Scientist: The surface this nanobody covers is a helix and its neighbouring loops on SUMO-conjugating enzyme SCE1-like isoform X1, from Gossypium.

The target is: MLQTNWEGGYFPLTLYFSEDYPSKPPKCKFPQSFFHPNVYPSGTICLSILNEDSGWRPAITVKQILVVIQDLLDARNAADPAQAEGYNILIHDADEYKRRVRLQAKQYPPLV

The starting binder is: QVQLQESGGGLVQAGGSLRLTCALSERNLNAYVLGWFRQPPGKEREFVASLISRADITHYTDSVKGRFTISRDNAENTLYLQMNSLKTEDTAVYYCAAGFLNAGYSASDYTYWGQGTQVTVSS

Structure prediction before any mutation:
């Protein structure tokens, strides 16, 4: 289990490697119901490099995956949402979006 | 809102080289997948190359591998396409594009587009 920092929270990140790795990407998950427009309700992260039908390539390293996941958290993506709740709040009410992100981050302080 | 402007197109003889430049208004290029597409005469727009965030992940369509190089300069907010060993088949209008981090190799994945620059390769 890894941690990544977003908006003051430290969120657990789990990578699941199948027998077919590196031919197939790992499945990368945050906790179930993690609030982010590009994370499915299951916690599965929606990125092209994690999709074997889209941008996955066997040469992509775990370090590169972690860099892109961090950039995803910082960037927000409204073009292909993975969860309706996060997407709808993002496009309709930026202040509520910020509130929900901050509230979630308070639930995940650093493990010390 | 990201604005993109291509430059550097022109007429070049087969076997020659050309470098395309794309100026972007966005300062944080790490937030995007950056791409080059081209539209040959009478054909649909097709993927050429992409560059993903500070992870420096690149991909090229098979017909340009080894000949074209995508790169960026974050200080200048600039994306490049270096085209070497040009062939007449490379003749097209070239577009730069930016998409969010789930964008793949399809034009429909990309949100922001330049107006295009013509590249013509003569035999």

Colleague: All structures and effects here are computed, by comparing predicted interfaces, rather than measured. Numbering runs sequentially along each chain, without an antibody scheme.

Scientist: Take the binder substitutions N30->H and I57->L. In CDR1, N30 grazes target D71; in CDR2, I57 rests against target I49, I60 and Q64.

Colleague: Predicted binding is about the same, so the start remains the parent sequence, the best so far. Both replacements keep those contacts, suggesting leucine suits that largely hydrophobic patch too.

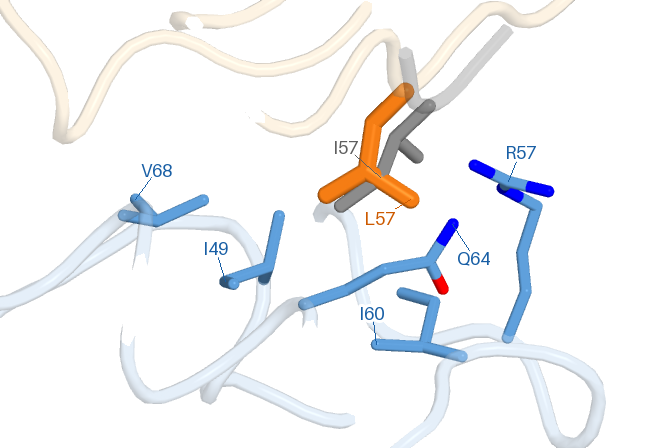
I57->L is shown with the old side chain gray, the new one orange, and target residues including I49, I60 and Q64 blue. These views use one predicted model apiece and draw its polar contacts as dashes; the discussion ignores those that don't recur across predictions.

Scientist: What about D56->N and F100->S? D56 brushes target Q64, and F100, in CDR3, lies against target N77 and A79.

Colleague: This variant is predicted to improve binding and becomes the parent sequence. S100 hydrogen-bonds to target D80, while binder N102 gains contacts with target L47 and the S48 backbone. A smaller residue may let CDR3 settle, though neither substitution is isolated.

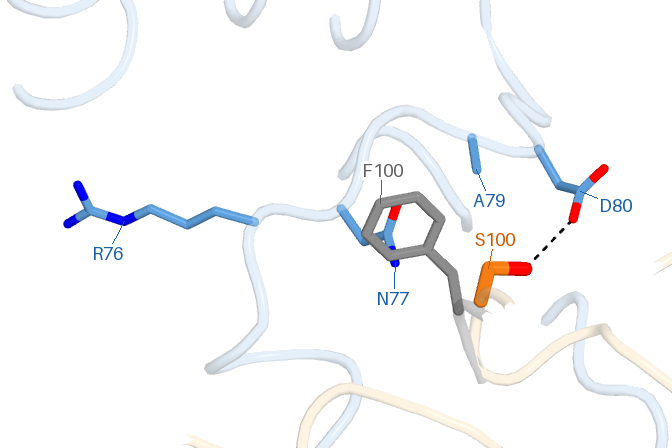
F100->S is shown beside target N77, A79 and D80.

Scientist: And R54->L, S100->T and Y105->N? R54 touches target V67 and salt-bridges to D71, S100 bonds to D80, and Y105 meets target G55.

Colleague: Together they are predicted to impair binding greatly. No reliable pose emerges, so blaming the lost positive charge is only an inference.

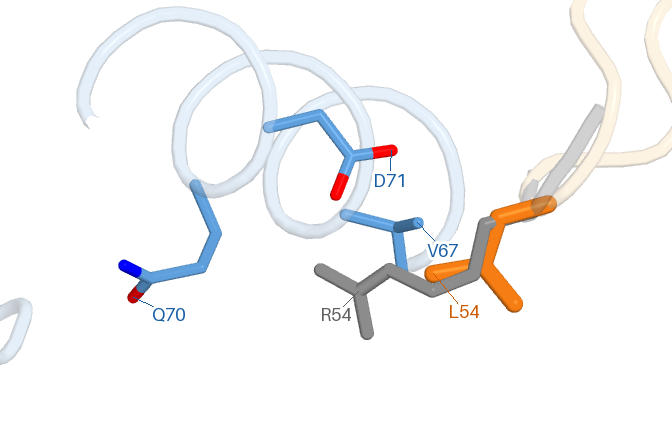
R54->L is shown near target V67, Q70 and D71.

Scientist: Consider R54->K, I57->L and N102->G. The first two contact the target helix; N102 touches target L47 and D80 and bonds to the S48 backbone.

Colleague: Predicted binding is severely impaired. K54 keeps the salt bridge, but L57 loses target I60, G102 hardly makes contact, and binder A55 and S100 lose hydrogen bonds. Removing the side chain at 102 plausibly loosens CDR3.

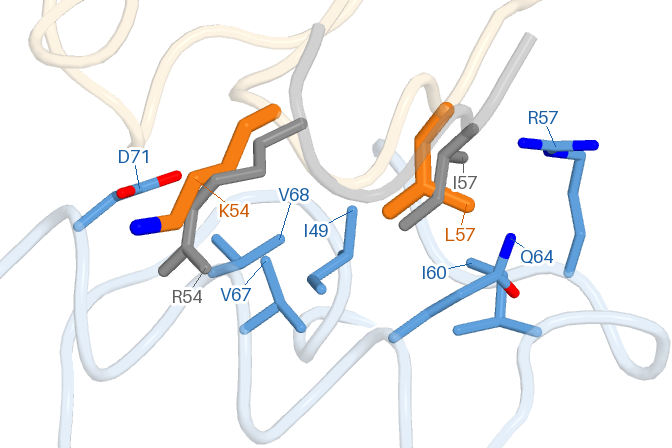
I57->L and R54->K are shown with target I49, I60, Q64 and D71.

Scientist: How do A55->W and H59->W fare? A55 sits against target Q64 and V67, its backbone bonding to Q64, and H59 touches target R57.

Colleague: They are predicted to impair binding sharply, leaving the pose uncertain. Tryptophan may be too bulky where alanine meets the helix.

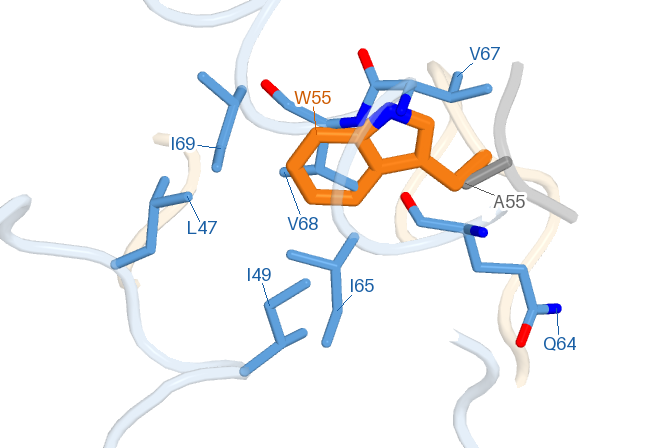
A55->W is shown near target Q64, V67 and V68, with the variant laid onto the earlier design's pose.

Scientist: What of A55->L, L101->F and N102->Y? A55 meets the helix, and N102 target L47, S48 and D80. L101 contacts target D71 and L72, with backbone bonds to S48.

Colleague: The prediction is greatly impaired binding, with no dependable placement. Three larger side chains may overcrowd the interface.

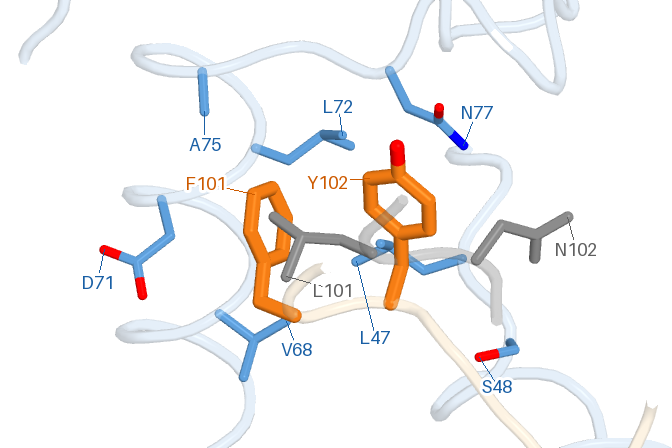
N102->Y and L101->F are shown with target L47, S48, D71 and L72.

Scientist: Next, A31->T, N102->Q and Y105->F. A31 touches target A75, N102 spans target L47, S48 and D80, and Y105 meets target G55.

Colleague: These are predicted to improve binding, and all enter the parent sequence. T31 adds target D74 and a backbone bond to N77. Q102 hydrogen-bonds to target N38 and the C46 backbone, perhaps through its longer reach, while F105 shifts to target S54. Binder R54 and H59 gain hydrogen bonds, and S100 loses its own. The credit belongs to the set.

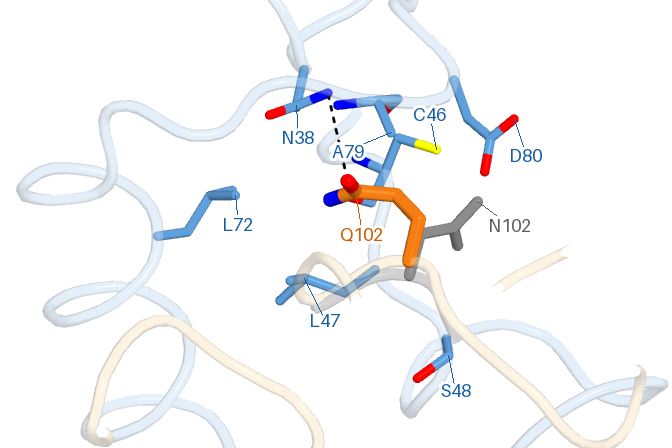
N102->Q is shown among target N38, C46 and D80.

Scientist: And S53->F with R54->K? Both old residues bond to target D71, and R54 also touches V67.

Colleague: Predicted binding hardly changes, and the parent sequence stays. F53 has no lasting contact, but K54 retains the salt bridge, suggesting the charge matters more than serine's hydrogen bond.

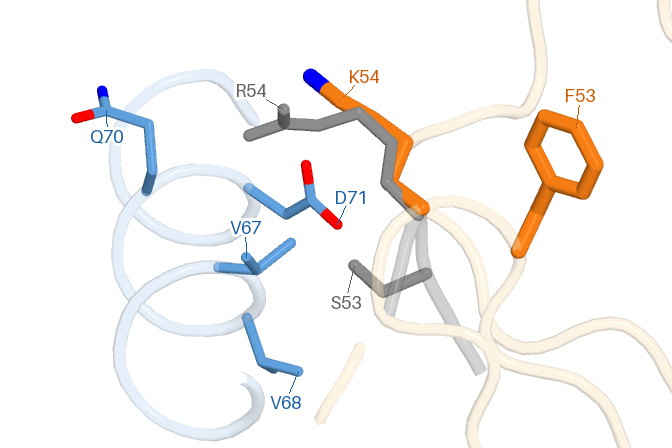
R54->K and S53->F are shown beside target V67, V68 and D71.

Scientist: What about Y32->L, I57->F and L101->Y? Y32 touches target N77, I57 the I49 patch, and L101 target L47, S48, D71 and L72.

Colleague: This combination is predicted to impair binding heavily. Without a trustworthy pose, it is only a guess that aromatic rings fit poorly at 57 and 101.

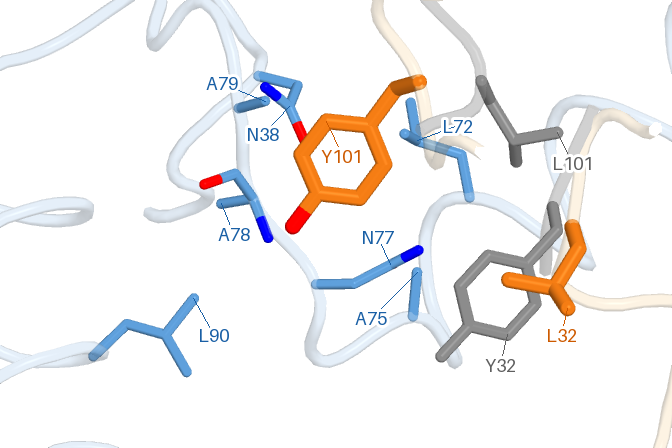
L101->Y and Y32->L are shown near target L72, A75 and N77, with the variant overlaid on the earlier design's pose.

Scientist: Take T31->W, Y32->H and L101->I. T31 contacts target D74, A75 and N77, Y32 also meets N77, and L101's backbone bonds to target S48.

Colleague: Impaired binding is predicted. W31 loses steady contact, H32 moves to target D71 and A75, and I101 packs without the S48 bonds. Isoleucine's branching near the backbone may disturb that pairing.

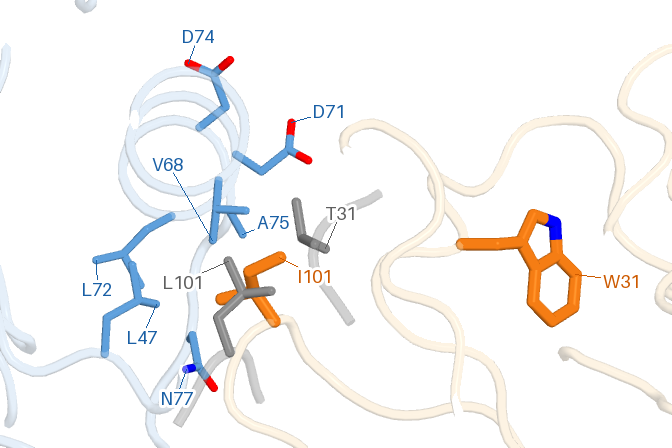
L101->I and T31->W are shown with target L47, L72, D74 and A75.

Scientist: And Q102->S with F105->Y? Q102 reaches target N38, C46 and D80, and F105 touches target S54.

Colleague: The pair is predicted to impair binding. S102 only skims the target, probably being too short. Y105 returns to target G55, to which binder H59 loses its hydrogen bond.

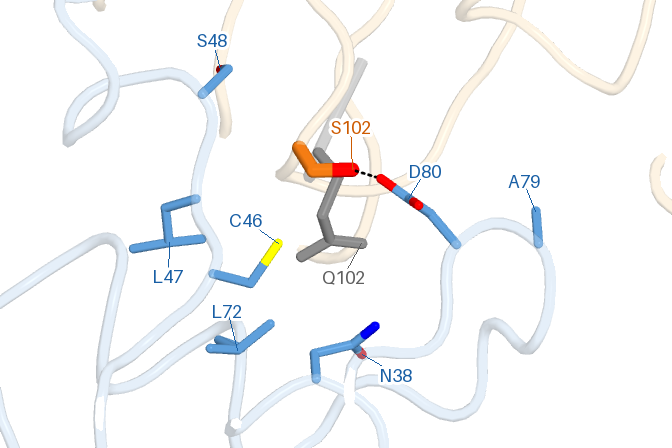
Q102->S is shown among target N38, C46 and D80.

Scientist: How about I52->V, I57->N and S100->A? Both isoleucines touch target I49, I57 also meets I60 and Q64, and S100 now grazes target N77 and A79.

Colleague: They are predicted to impair binding greatly, and the pose is unresolved. Polar asparagine on a hydrophobic patch is one possible cause.

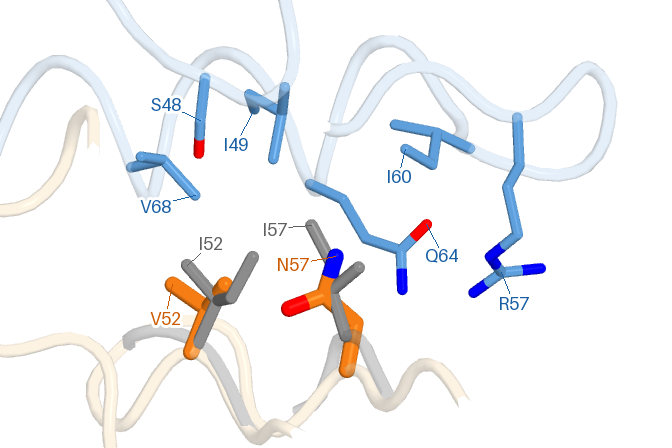
I57->N and I52->V are shown near target I49, I60 and Q64, with the variant placed on the earlier design's pose.

Scientist: Consider G99->P and F105->I. G99 has no regular target partner, while F105 lies against target S54.

Colleague: Predicted binding is badly impaired, with no convincing pose. Proline might distort CDR3, though losing the aromatic ring could also matter.

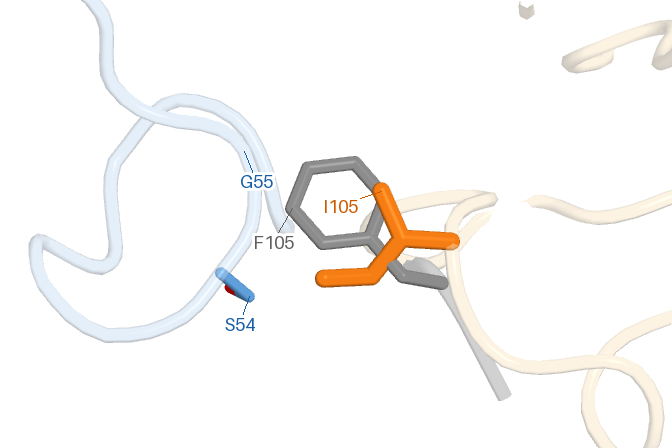
F105->I is shown beside target S54 and G55.

Scientist: What do H59->D and F105->H do? H59 contacts target R57 and bonds to the G55 backbone; F105 touches target S54.

Colleague: They leave predicted binding roughly unchanged and are not kept. D59 forms a salt bridge with target R57, perhaps offsetting H105's fainter contact and the lost hydrogen bonds to target G55 and D71.

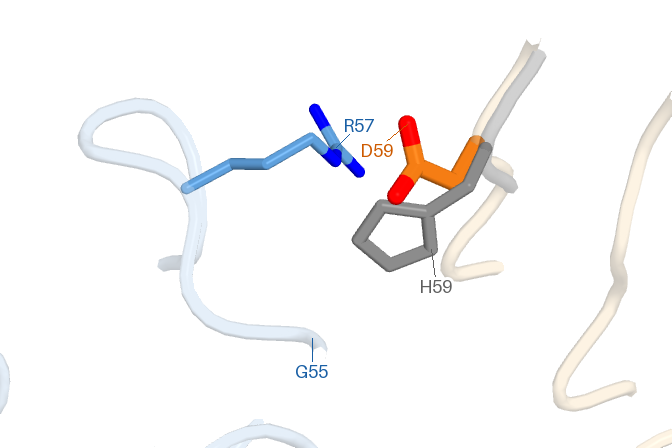
H59->D is shown beside target G55 and R57.

Scientist: And T31->V, G99->P and S100->T? T31 contacts target D74, A75 and N77, G99 nothing steadily, and S100 brushes target N77 and A79.

Colleague: This variant is predicted to impair binding severely. V31 and P99 lack stable contacts, and T100 grazes N77. Binder L101 loses target L47, and Q102 stops packing against N38 and C46, again suggesting a distorted CDR3.

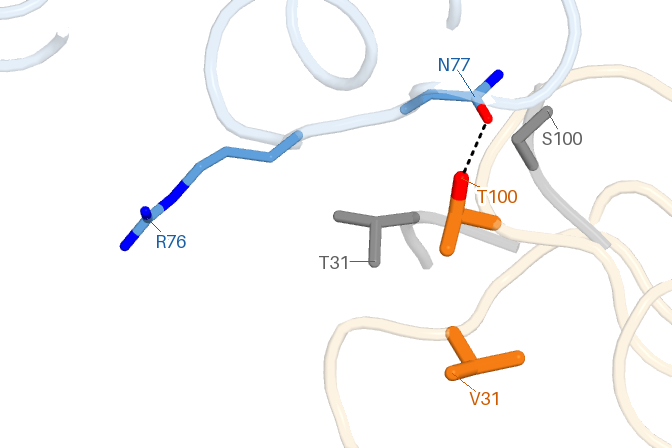
T31->V and S100->T are shown near target R76 and N77, with the old binder laid onto the new pose.

Scientist: What about N30->K and V33->I? N30 skims target D71, and V33 has no consistent contact.

Colleague: Improved binding is predicted, and both join the parent sequence. K30 lies against target D71 and salt-bridges to D74, while I33 just reaches target S48. Binder S53 and R54 lose hydrogen bonds to D71. Lysine probably suits this acidic stretch, though its effect is not isolated.

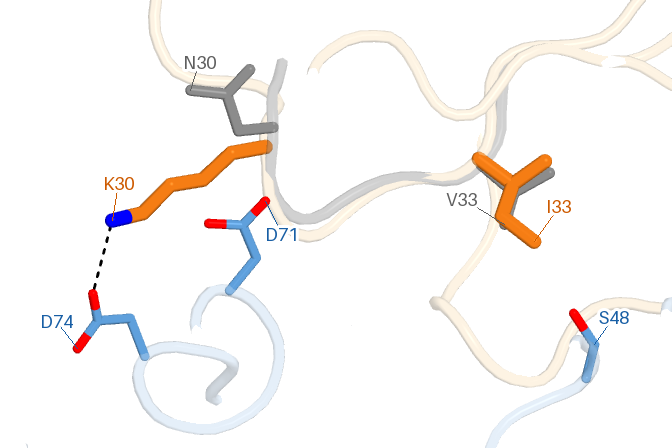
N30->K and V33->I are shown with target S48, D71 and D74.

Scientist: And K30->L with I57->L? K30 engages target D71 and D74, and I57 target I49, I60 and Q64.

Colleague: These are predicted to impair binding. L57 keeps its partners, but L30 only grazes D71, and binder T31 loses its N77 bond. The missing charge is the likelier cause, even though binder R54 now pairs with D74.

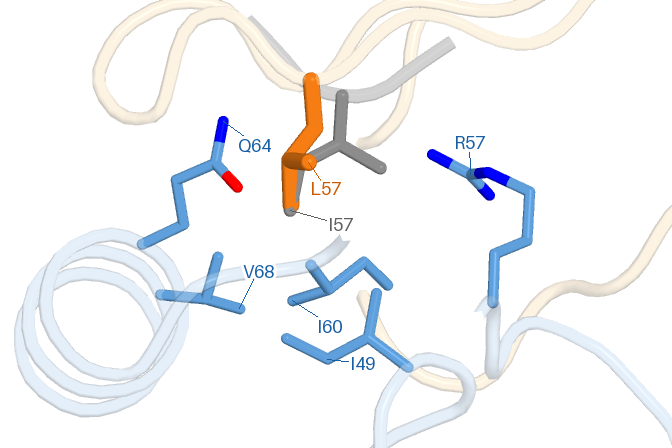
I57->L is shown against target I49, I60 and Q64.

Scientist: Which design is best overall?

Colleague: The one carrying N30->K, A31->T, V33->I, D56->N, F100->S, N102->Q and Y105->F. It is predicted to improve binding greatly over the start, with a confidently modelled interface.

Its sequence is: QVQLQESGGGLVQAGGSLRLTCALSERNLKTYILGWFRQPPGKEREFVASLISRANITHYTDSVKGRFTISRDNAENTLYLQMNSLKTEDTAVYYCAAGSLQAGFSASDYTYWGQGTQVTVSS

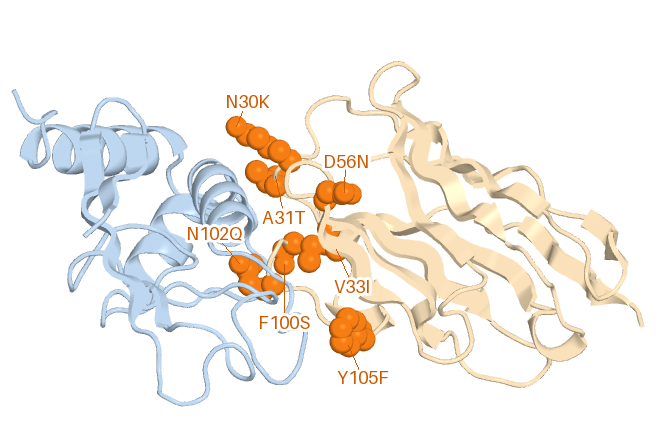
The final complex is shown with the target pale blue, the binder pale orange, and side chains that differ from the start as orange spheres.

Scientist: So what does this target want from a binder?

Colleague: The predictions favor positive charges at binder positions 30 and 54, facing target D74 and D71, and an aliphatic residue at 57 against target I49 and I60. They favor threonine at 31, small residues at 55 and 100, and a ring at 105. Leucine at 101 combines hydrophobic packing with backbone bonds to target S48, and glutamine at 102 reaches target N38 and C46.

Because the substitutions come in groups, these preferences are inferences. The predictions argue against bulky residues at 31 and 55, aromatics at 57 and 101, asparagine at 57, proline at 99, very short residues at 102, and removing either positive charge.